# Mutations in a nanobody directed at a HicB-like antitoxin

A leucine on a helix of the target, a bacterial HicB-like antitoxin domain protein, forms a hydrophobic patch with two nearby phenylalanines. The starting nanobody is modelled across this helix and an adjacent strand. Every structure and effect described here is computed, and none rests on a binding measurement.

Target sequence: MQVTAVLSPAPEGGYTAYNPETGTTSQGESIEDALANLREAVELFLEEFPMKLDGAPIVTSFNIAA

Starting nanobody: QLQLVESGGGLVQAGGSLRLSCTASGFVLTLGWFRQGPGKEREFVASIIVGSGTTYYADSVKGRFTISRDNAKNTLYLQMNSLKSEDTAVYYCAASLIAGSTREEHFDYWGKGTRVTVSS

Structure prediction before any mutation:
């Protein structure tokens, strides 16, 4: 099953990865490591808290005052 | 709710070994050990990702300490070998909902600690 990963560079180096479907977060030294850790987090979460995924989230942007 | 209970602390001679245990109940993604020596700030020792078993270590303990987990017993271990006087500290079991965490601020659940004293 396919789920969403949102990657962000961490200020201290490396990356964090967030899955909006489950609300889980991971960290890794590389994008690949952060994704691998996120996959483990999502799988463990769904094993403990089964849920039905009702379609992909919509990701968008909007302006704020700066 | 989530409960973390450490055990296995005690007095040991320098060069000796000690094994700490922590029982954890509830859902977590990273388990870890931190320590606080006399008059010092709490510092990271080691962590393990629950699913993959990937481990992280502080440089000061690499090669001497081994973190592990028994999935069947939900028990986290820290095997401490070649102990030095600077390893004297209260050791805390901690848990995180961030997979792969090594930073104290990412750990939301803490045990009460177990004291390790290394005599020269």
């Amino acid at each position: 099953m396919q789920v969403t990963a949102v990657l962000s560079p961490a200020p201290e180096g490396g990356y964090t990865a967030y899955n909006p479907e489950t609300g889980t977060t991971s960290q890794g030294e590389s994008i690949e490591d952060a994704l691998a850790n996120l996959r483990e987090a999502v799988e463990l979460f769904l094993e403990e808290f089964p849920m039905k995924l009702d379609g992909a989230p919509i990701v968008t942007s909007f302006n704020i005052a700066a | 709710q989530l409960q973390l209970v450490e055990s296995g602390g005690g007095l040991v001679q320098a060069g000796g070994s000690l094994r700490l245990s922590c029982t954890a109940s509830g859902f977590v993604l990273t388990l870890g050990w931190f320590r606080q020596g006399p008059g010092k700030e709490r510092e990271f020792v080691a962590s393990i990702i629950v699913g993959s078993g990937t481990t992280y270590y502080a440089d000061s303990v690499k090669g001497r300490f081994t973190i592990s987990r028994d999935n069947a017993k939900n028990t986290l271990y820290l095997q401490m070998n070649s102990l030095k006087s600077e390893d004297t500290a209260v050791y805390y079991c901690a848990a995180s909902l961030i997979a792969g965490s090594t930073r104290e601020e990412h750990f939301d659940y803490w045990g009460k600690g177990t004291r390790v004293t290394v005599s020269s």

Residues are numbered sequentially along each chain, not by an antibody scheme. All mutations are in the binder, and each step modifies the template, the best design so far.

Step 1. F27M/L29M replaces binder Phe27, which lies against target Leu44, Phe45, Glu48 and Phe49, and binder Leu29, which meets target Ala41. Predicted affinity falls. The variant cannot be placed reliably, but flexible methionines may cover the helix less well than the original pair.

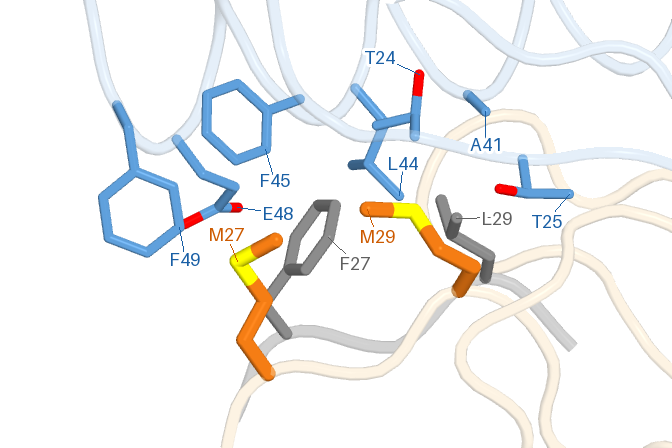
F27M/L29M near target Ala41, Leu44 and Phe45, with old side chains gray, new ones orange and target residues blue. Throughout, dashed lines are the polar contacts of just the one model drawn; the text goes by what most predictions agree on, which may be fewer bonds.

Step 2. L29V/A99L alters the contact with target Ala41 and replaces binder Ala99, whose backbone hydrogen-bonds to target Thr25 and Gln27. The variant is a poorer predicted binder, with no dependable bound structure. Ala99 also sits against target Ser26 and Asn37, so leucine may crowd the strand pairing.

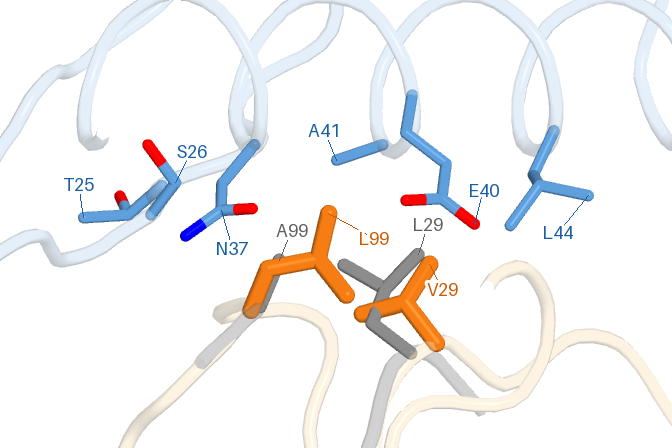
L29V/A99L with target Thr25, Ser26, Asn37 and Ala41.

Step 3. G100T/R103Y changes binder Gly100, which grazes target Gln27 and Asn37, and binder Arg103, which rests on target Glu12. The pair is predicted to diminish binding. The new contacts are uncertain; losing glycine's flexibility or a positive charge beside acidic residues could be responsible.

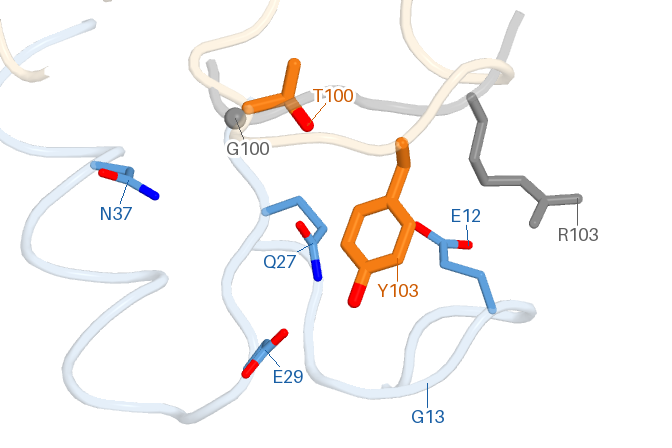
G100T/R103Y with target Glu12, Gln27, Glu29 and Asn37.

Step 4. L97I/I98L exchanges isomers at binder Leu97, which brushes target Thr25, and binder Ile98, which covers target Thr25 and Ser26. The result is inferior by the score, and its placement is unresolved. Since size is conserved, side-chain branching probably matters along this strand.

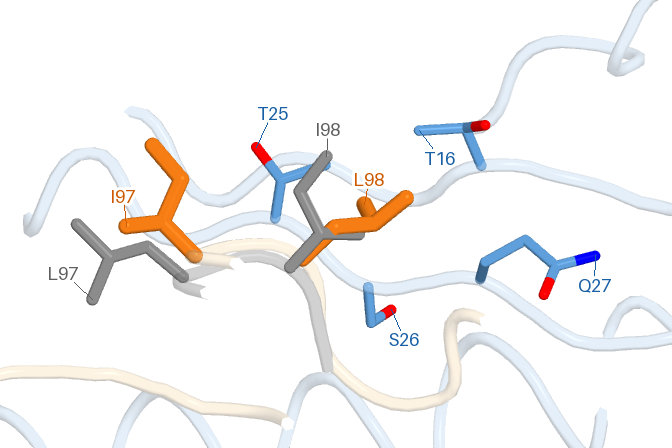
L97I/I98L with target Thr25, Ser26 and Gln27.

Step 5. L29A/L97T shortens two binder leucines, one on target Ala41 and one at the edge of target Thr25. Predicted affinity drops. No clear binding mode emerges, and lost hydrophobic surface is a plausible cause.

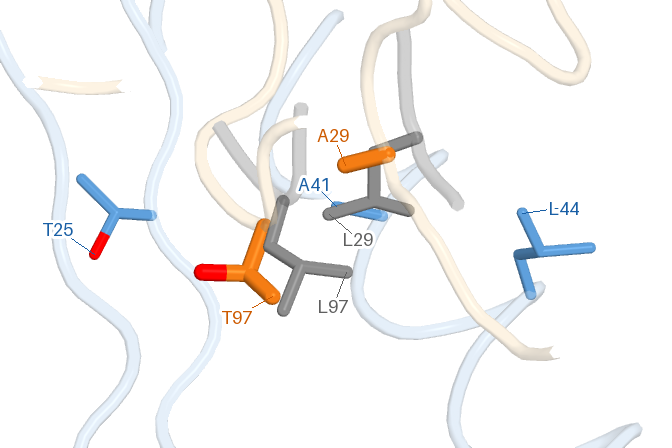
L29A/L97T with target Thr25, Ala41 and Leu44.

Step 6. V50W/L97Q replaces binder Val50, which contacts target Leu44, and the leucine beside target Thr25. This is a poorer predicted binder. Its geometry is uncertain, leaving both tryptophan's bulk and glutamine's polarity as possible explanations.

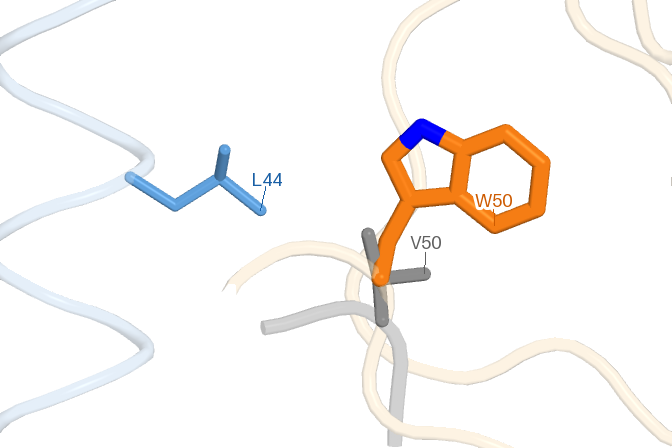
V50W beside target Leu44.

Step 7. F27K/I98S puts polar residues in place of the binder's ring on the target helix and its isoleucine on target Thr25 and Ser26. The mutations are predicted to diminish binding. No reliable complex results, perhaps because two separate patches lose nonpolar cover.

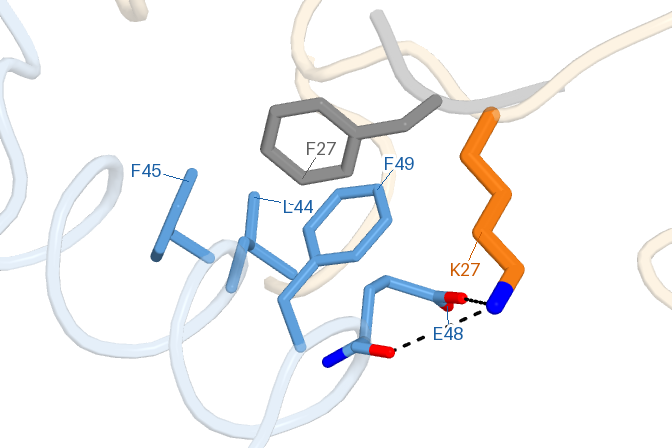
F27K with target Leu44, Phe45, Glu48 and Phe49.

Step 8. L29F/I49Q changes binder Leu29, on target Ala41, and binder Ile49, on target Asn37. Predicted affinity rises sharply, and the variant becomes the template. Binder Phe29 spans target Thr24, Ala41 and Leu44, while binder Gln49 hydrogen-bonds to target Asn37. Binder Val50 leaves target Leu44, and binder Gly51 and Ser52 gain hydrogen bonds to target Glu40, in Ser52's case replacing a packing contact. The ring probably fills space above the small alanine, and the amide suits a polar partner, although their contributions cannot be separated.

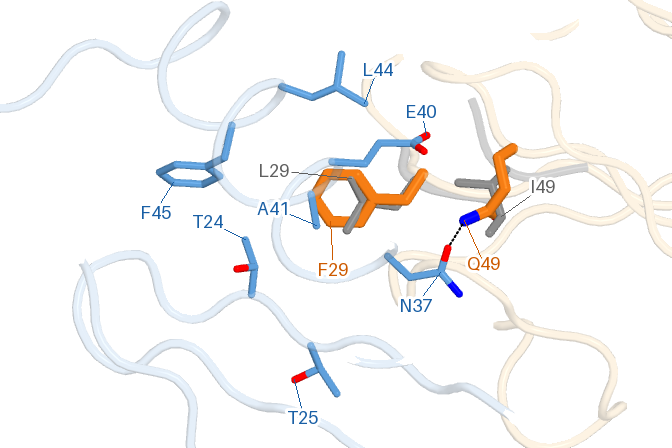
L29F/I49Q with target Thr24, Asn37, Glu40, Ala41 and Leu44.

Step 9. F27M/S52Y replaces binder Phe27 on the helix patch and binder Ser52, which bonds to target Glu40 through both backbone and side chain. The variant is far inferior by the score and has no trustworthy placement. Methionine lacks the flat ring, and tyrosine is probably too long to reproduce serine's bond.

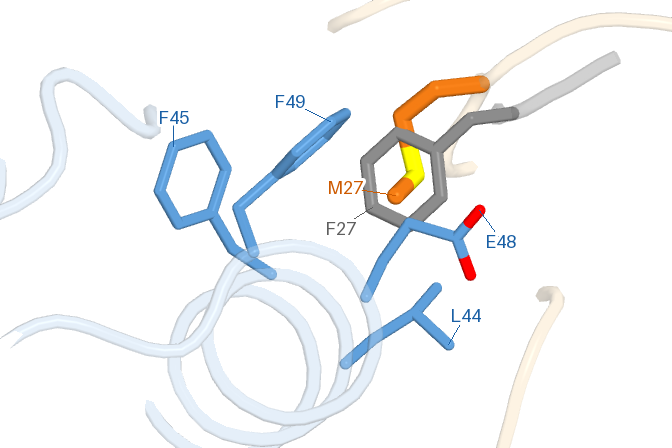
F27M with target Leu44, Phe45, Glu48 and Phe49.

Step 10. G51V/R103H alters binder Gly51, whose backbone bonds to target Glu40, and binder Arg103, now salt-bridged to target Glu12. Predicted affinity falls steeply. The contacts are unresolved, but valine may distort the loop, and the shorter, mostly neutral histidine is unlikely to keep the bridge.

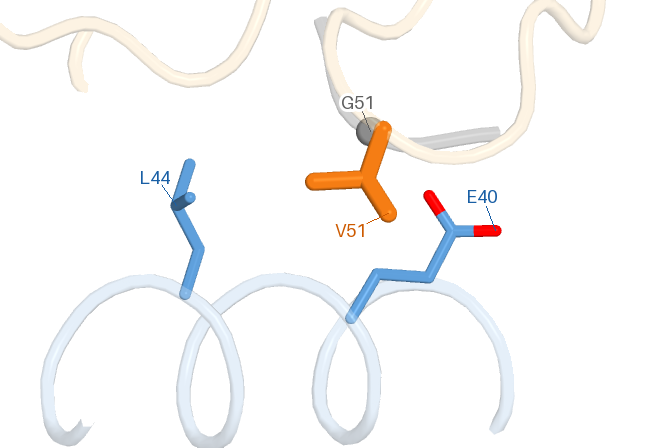
G51V with target Glu40 and Leu44.

Step 11. G51R/G100I adds side chains to two binder glycines, one bonded to target Glu40 and one skirting target Gln27 and Asn37. This is a much poorer predicted binder, without a settled orientation. One or both positions may need glycine's small size or backbone freedom.

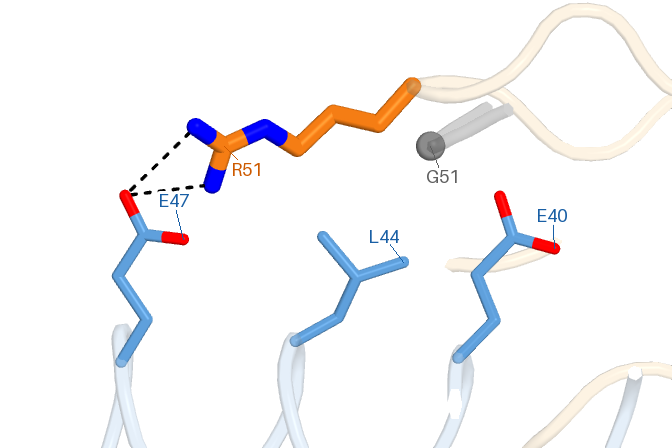
G51R with target Glu40, Leu44 and Glu47.

Step 12. F27W/R103Y enlarges the binder's ring on the helix patch and replaces the arginine paired with target Glu12. Predicted affinity falls. Binder Trp27 keeps the same target partners, while binder Tyr103 lies against target Glu12 and Gln27 and hydrogen-bonds to target Glu29. These contacts may not repay the lost salt bridge, or tryptophan may fit less well.

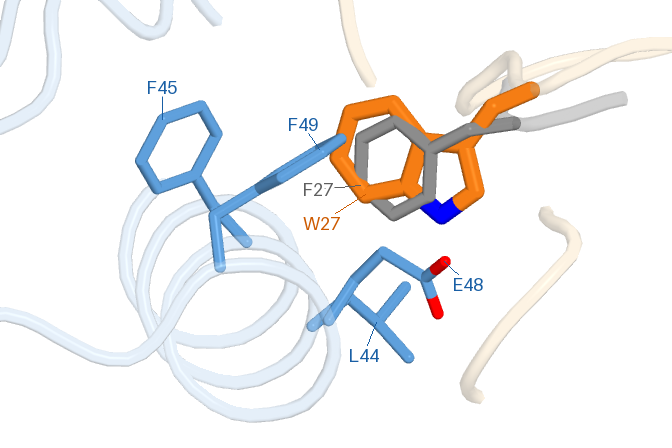
F27W with target Leu44, Phe45, Glu48 and Phe49.

Step 13. F27L/G51P replaces the same binder ring and the glycine bonded to target Glu40. The pair is predicted to diminish binding greatly. No dependable structure is available, but proline has no backbone NH to donate, and leucine probably covers less of the patch.

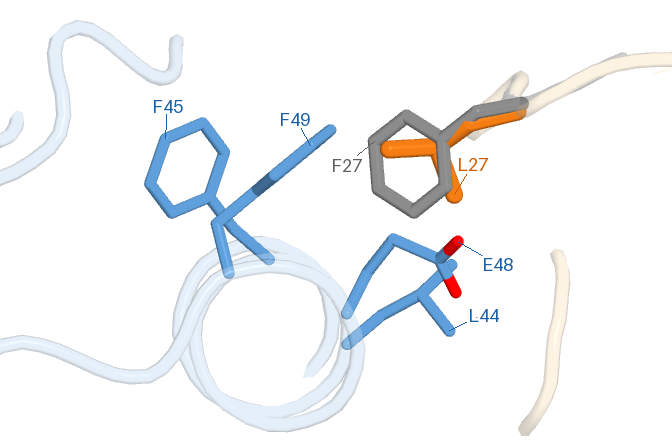
F27L with target Leu44, Phe45, Glu48 and Phe49.

Step 14. V50R/S52K places positive charges at binder Val50, now only just reaching target Glu40, and binder Ser52, which hydrogen-bonds to it. The variant is inferior by the score. Binder Arg50 contacts target Leu44 and forms a salt bridge with target Glu48. However, binder Lys52 keeps only the backbone bond, and binder Gln49 loses its bond to target Asn37. The lost hydrogen bonds seem to outweigh the new charge pair.

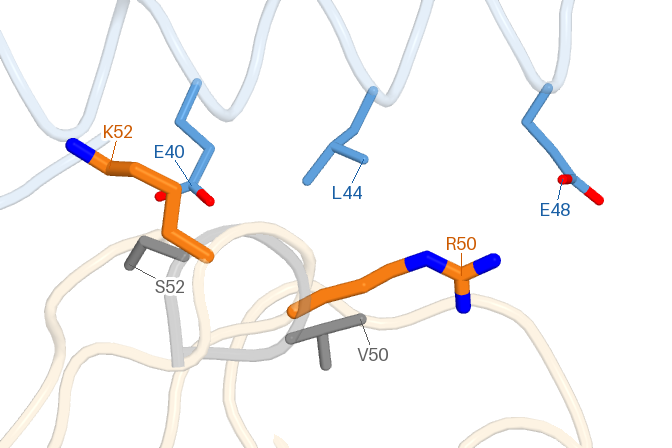
V50R/S52K with target Glu40, Leu44 and Glu48.

Step 15. S101A/H106Q changes binder Ser101, which grazes target Gln27, and binder His106, which hydrogen-bonds to it. The mutations are predicted to boost binding strongly, and both enter the template. Each new side chain makes only marginal contact with that glutamine, so direct contacts do not explain the gain. The benefit may be indirect, since binder Arg103 acquires a hydrogen bond to the backbone of target Gly13 and a salt bridge with target Glu29.

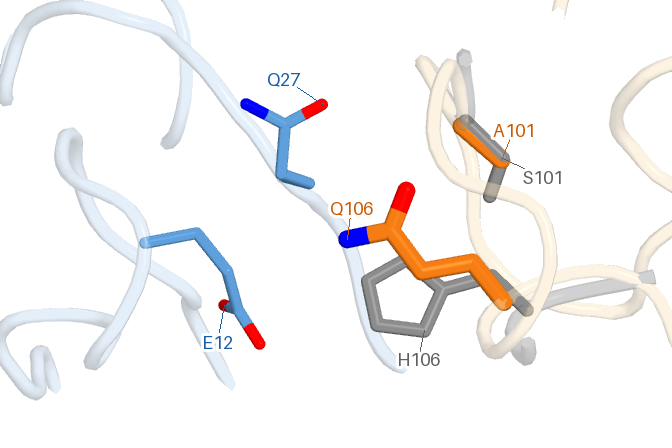
S101A/H106Q with target Glu12 and Gln27.

Step 16. I98L/G100E replaces binder Ile98, on target Thr25 and Ser26, and binder Gly100, near target Gln27 and Asn37. Predicted affinity falls sharply, and the variant cannot be positioned with confidence. Glutamate may be crowded or repelled by target Glu29 and Asp33, while leucine may fit the strand less closely.

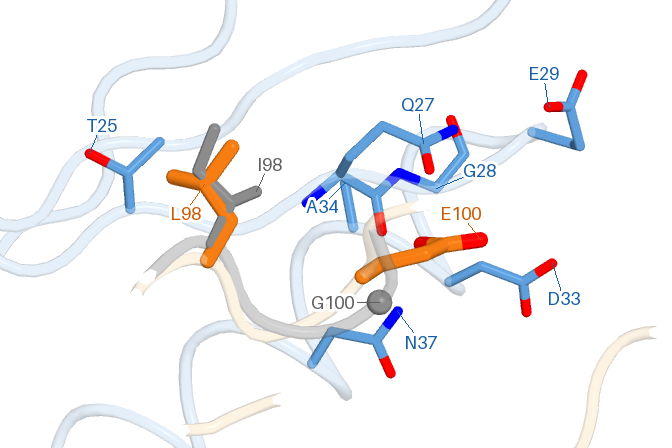
I98L/G100E laid onto the template's pose, with target Thr25, Gln27, Glu29, Asp33 and Asn37.

Step 17. V28A/E104L alters two binder residues that have no persistent contact with the target. Predicted affinity is essentially unchanged, and the template is retained. Neither new residue engages the target. Binder Phe29 gains contact with target Phe45, perhaps offsetting the loss of hydrogen bonds from binder Tyr56 to target Asn37 and from binder Arg103 to target Gly13.

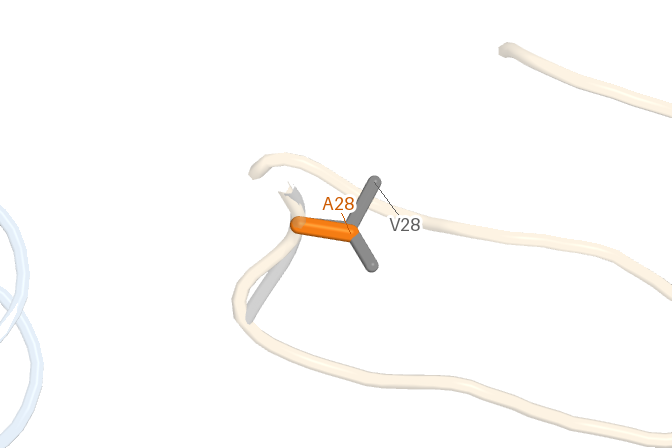
V28A, with no target residue close enough to be drawn.

Step 18. L97Q/Q106L swaps residue types at binder Leu97 and Gln106, which lightly touch target Thr25 and Gln27, respectively. The variant is a far poorer predicted binder. Binder Gln97 remains peripheral and binder Leu106 settles against target Gln27, but binder Arg103 loses its links to target Gly13 and Glu29. This again suggests that surrounding loop residues help position the arginine.

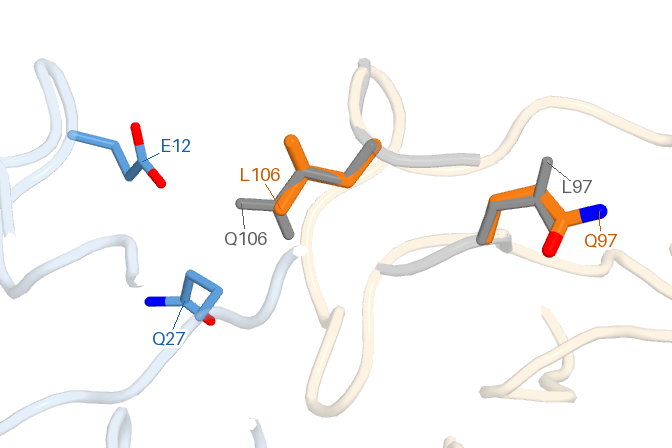
L97Q/Q106L with target Glu12 and Gln27.

The best design is the template from step 15, which carries L29F/I49Q/S101A/H106Q. It is a far better predicted binder than the starting nanobody, and its interface is modelled with confidence.

Final nanobody: QLQLVESGGGLVQAGGSLRLSCTASGFVFTLGWFRQGPGKEREFVASIQVGSGTTYYADSVKGRFTISRDNAKNTLYLQMNSLKSEDTAVYYCAASLIAGATREEQFDYWGKGTRVTVSS

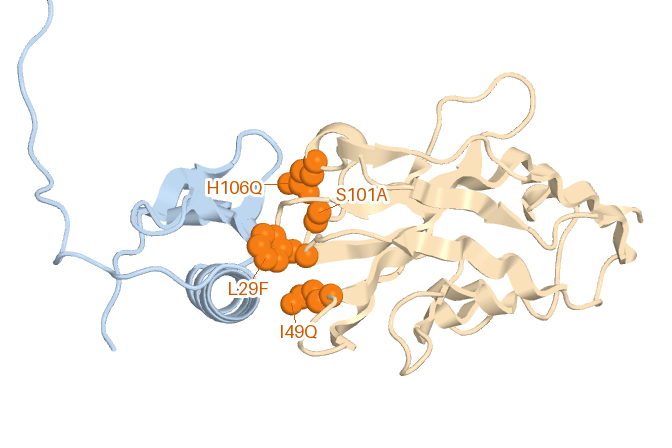
The final complex, with the target pale blue, the binder pale orange and the L29F/I49Q/S101A/H106Q side chains as orange spheres.

Because all mutations come in pairs, preferences at single positions are inferences. On the hydrophobic part of the target helix, the predictions favor two binder phenylalanines: Phe27 over target Leu44, Phe45, Glu48 and Phe49, and Phe29 over target Thr24, Ala41 and Leu44. At the polar part, target Asn37 and Glu40, they favor neutral hydrogen-bonding partners, supplied by binder Gln49, Ser52, Tyr56 and the backbone of Gly51.

Along the target strand from Thr25 to Gln27, the favored binder has a branched Ile98, a small Ala99 that pairs backbone to backbone, and Gly100. Binder Arg103 suits the acidic region around target Glu12 and Glu29, apparently supported by binder Leu97, Ala101 and Gln106. The predictions argue against replacing binder Phe27 or Arg103, enlarging binder positions 51, 52, 99 or 100, or adding a local contact at the expense of these polar networks.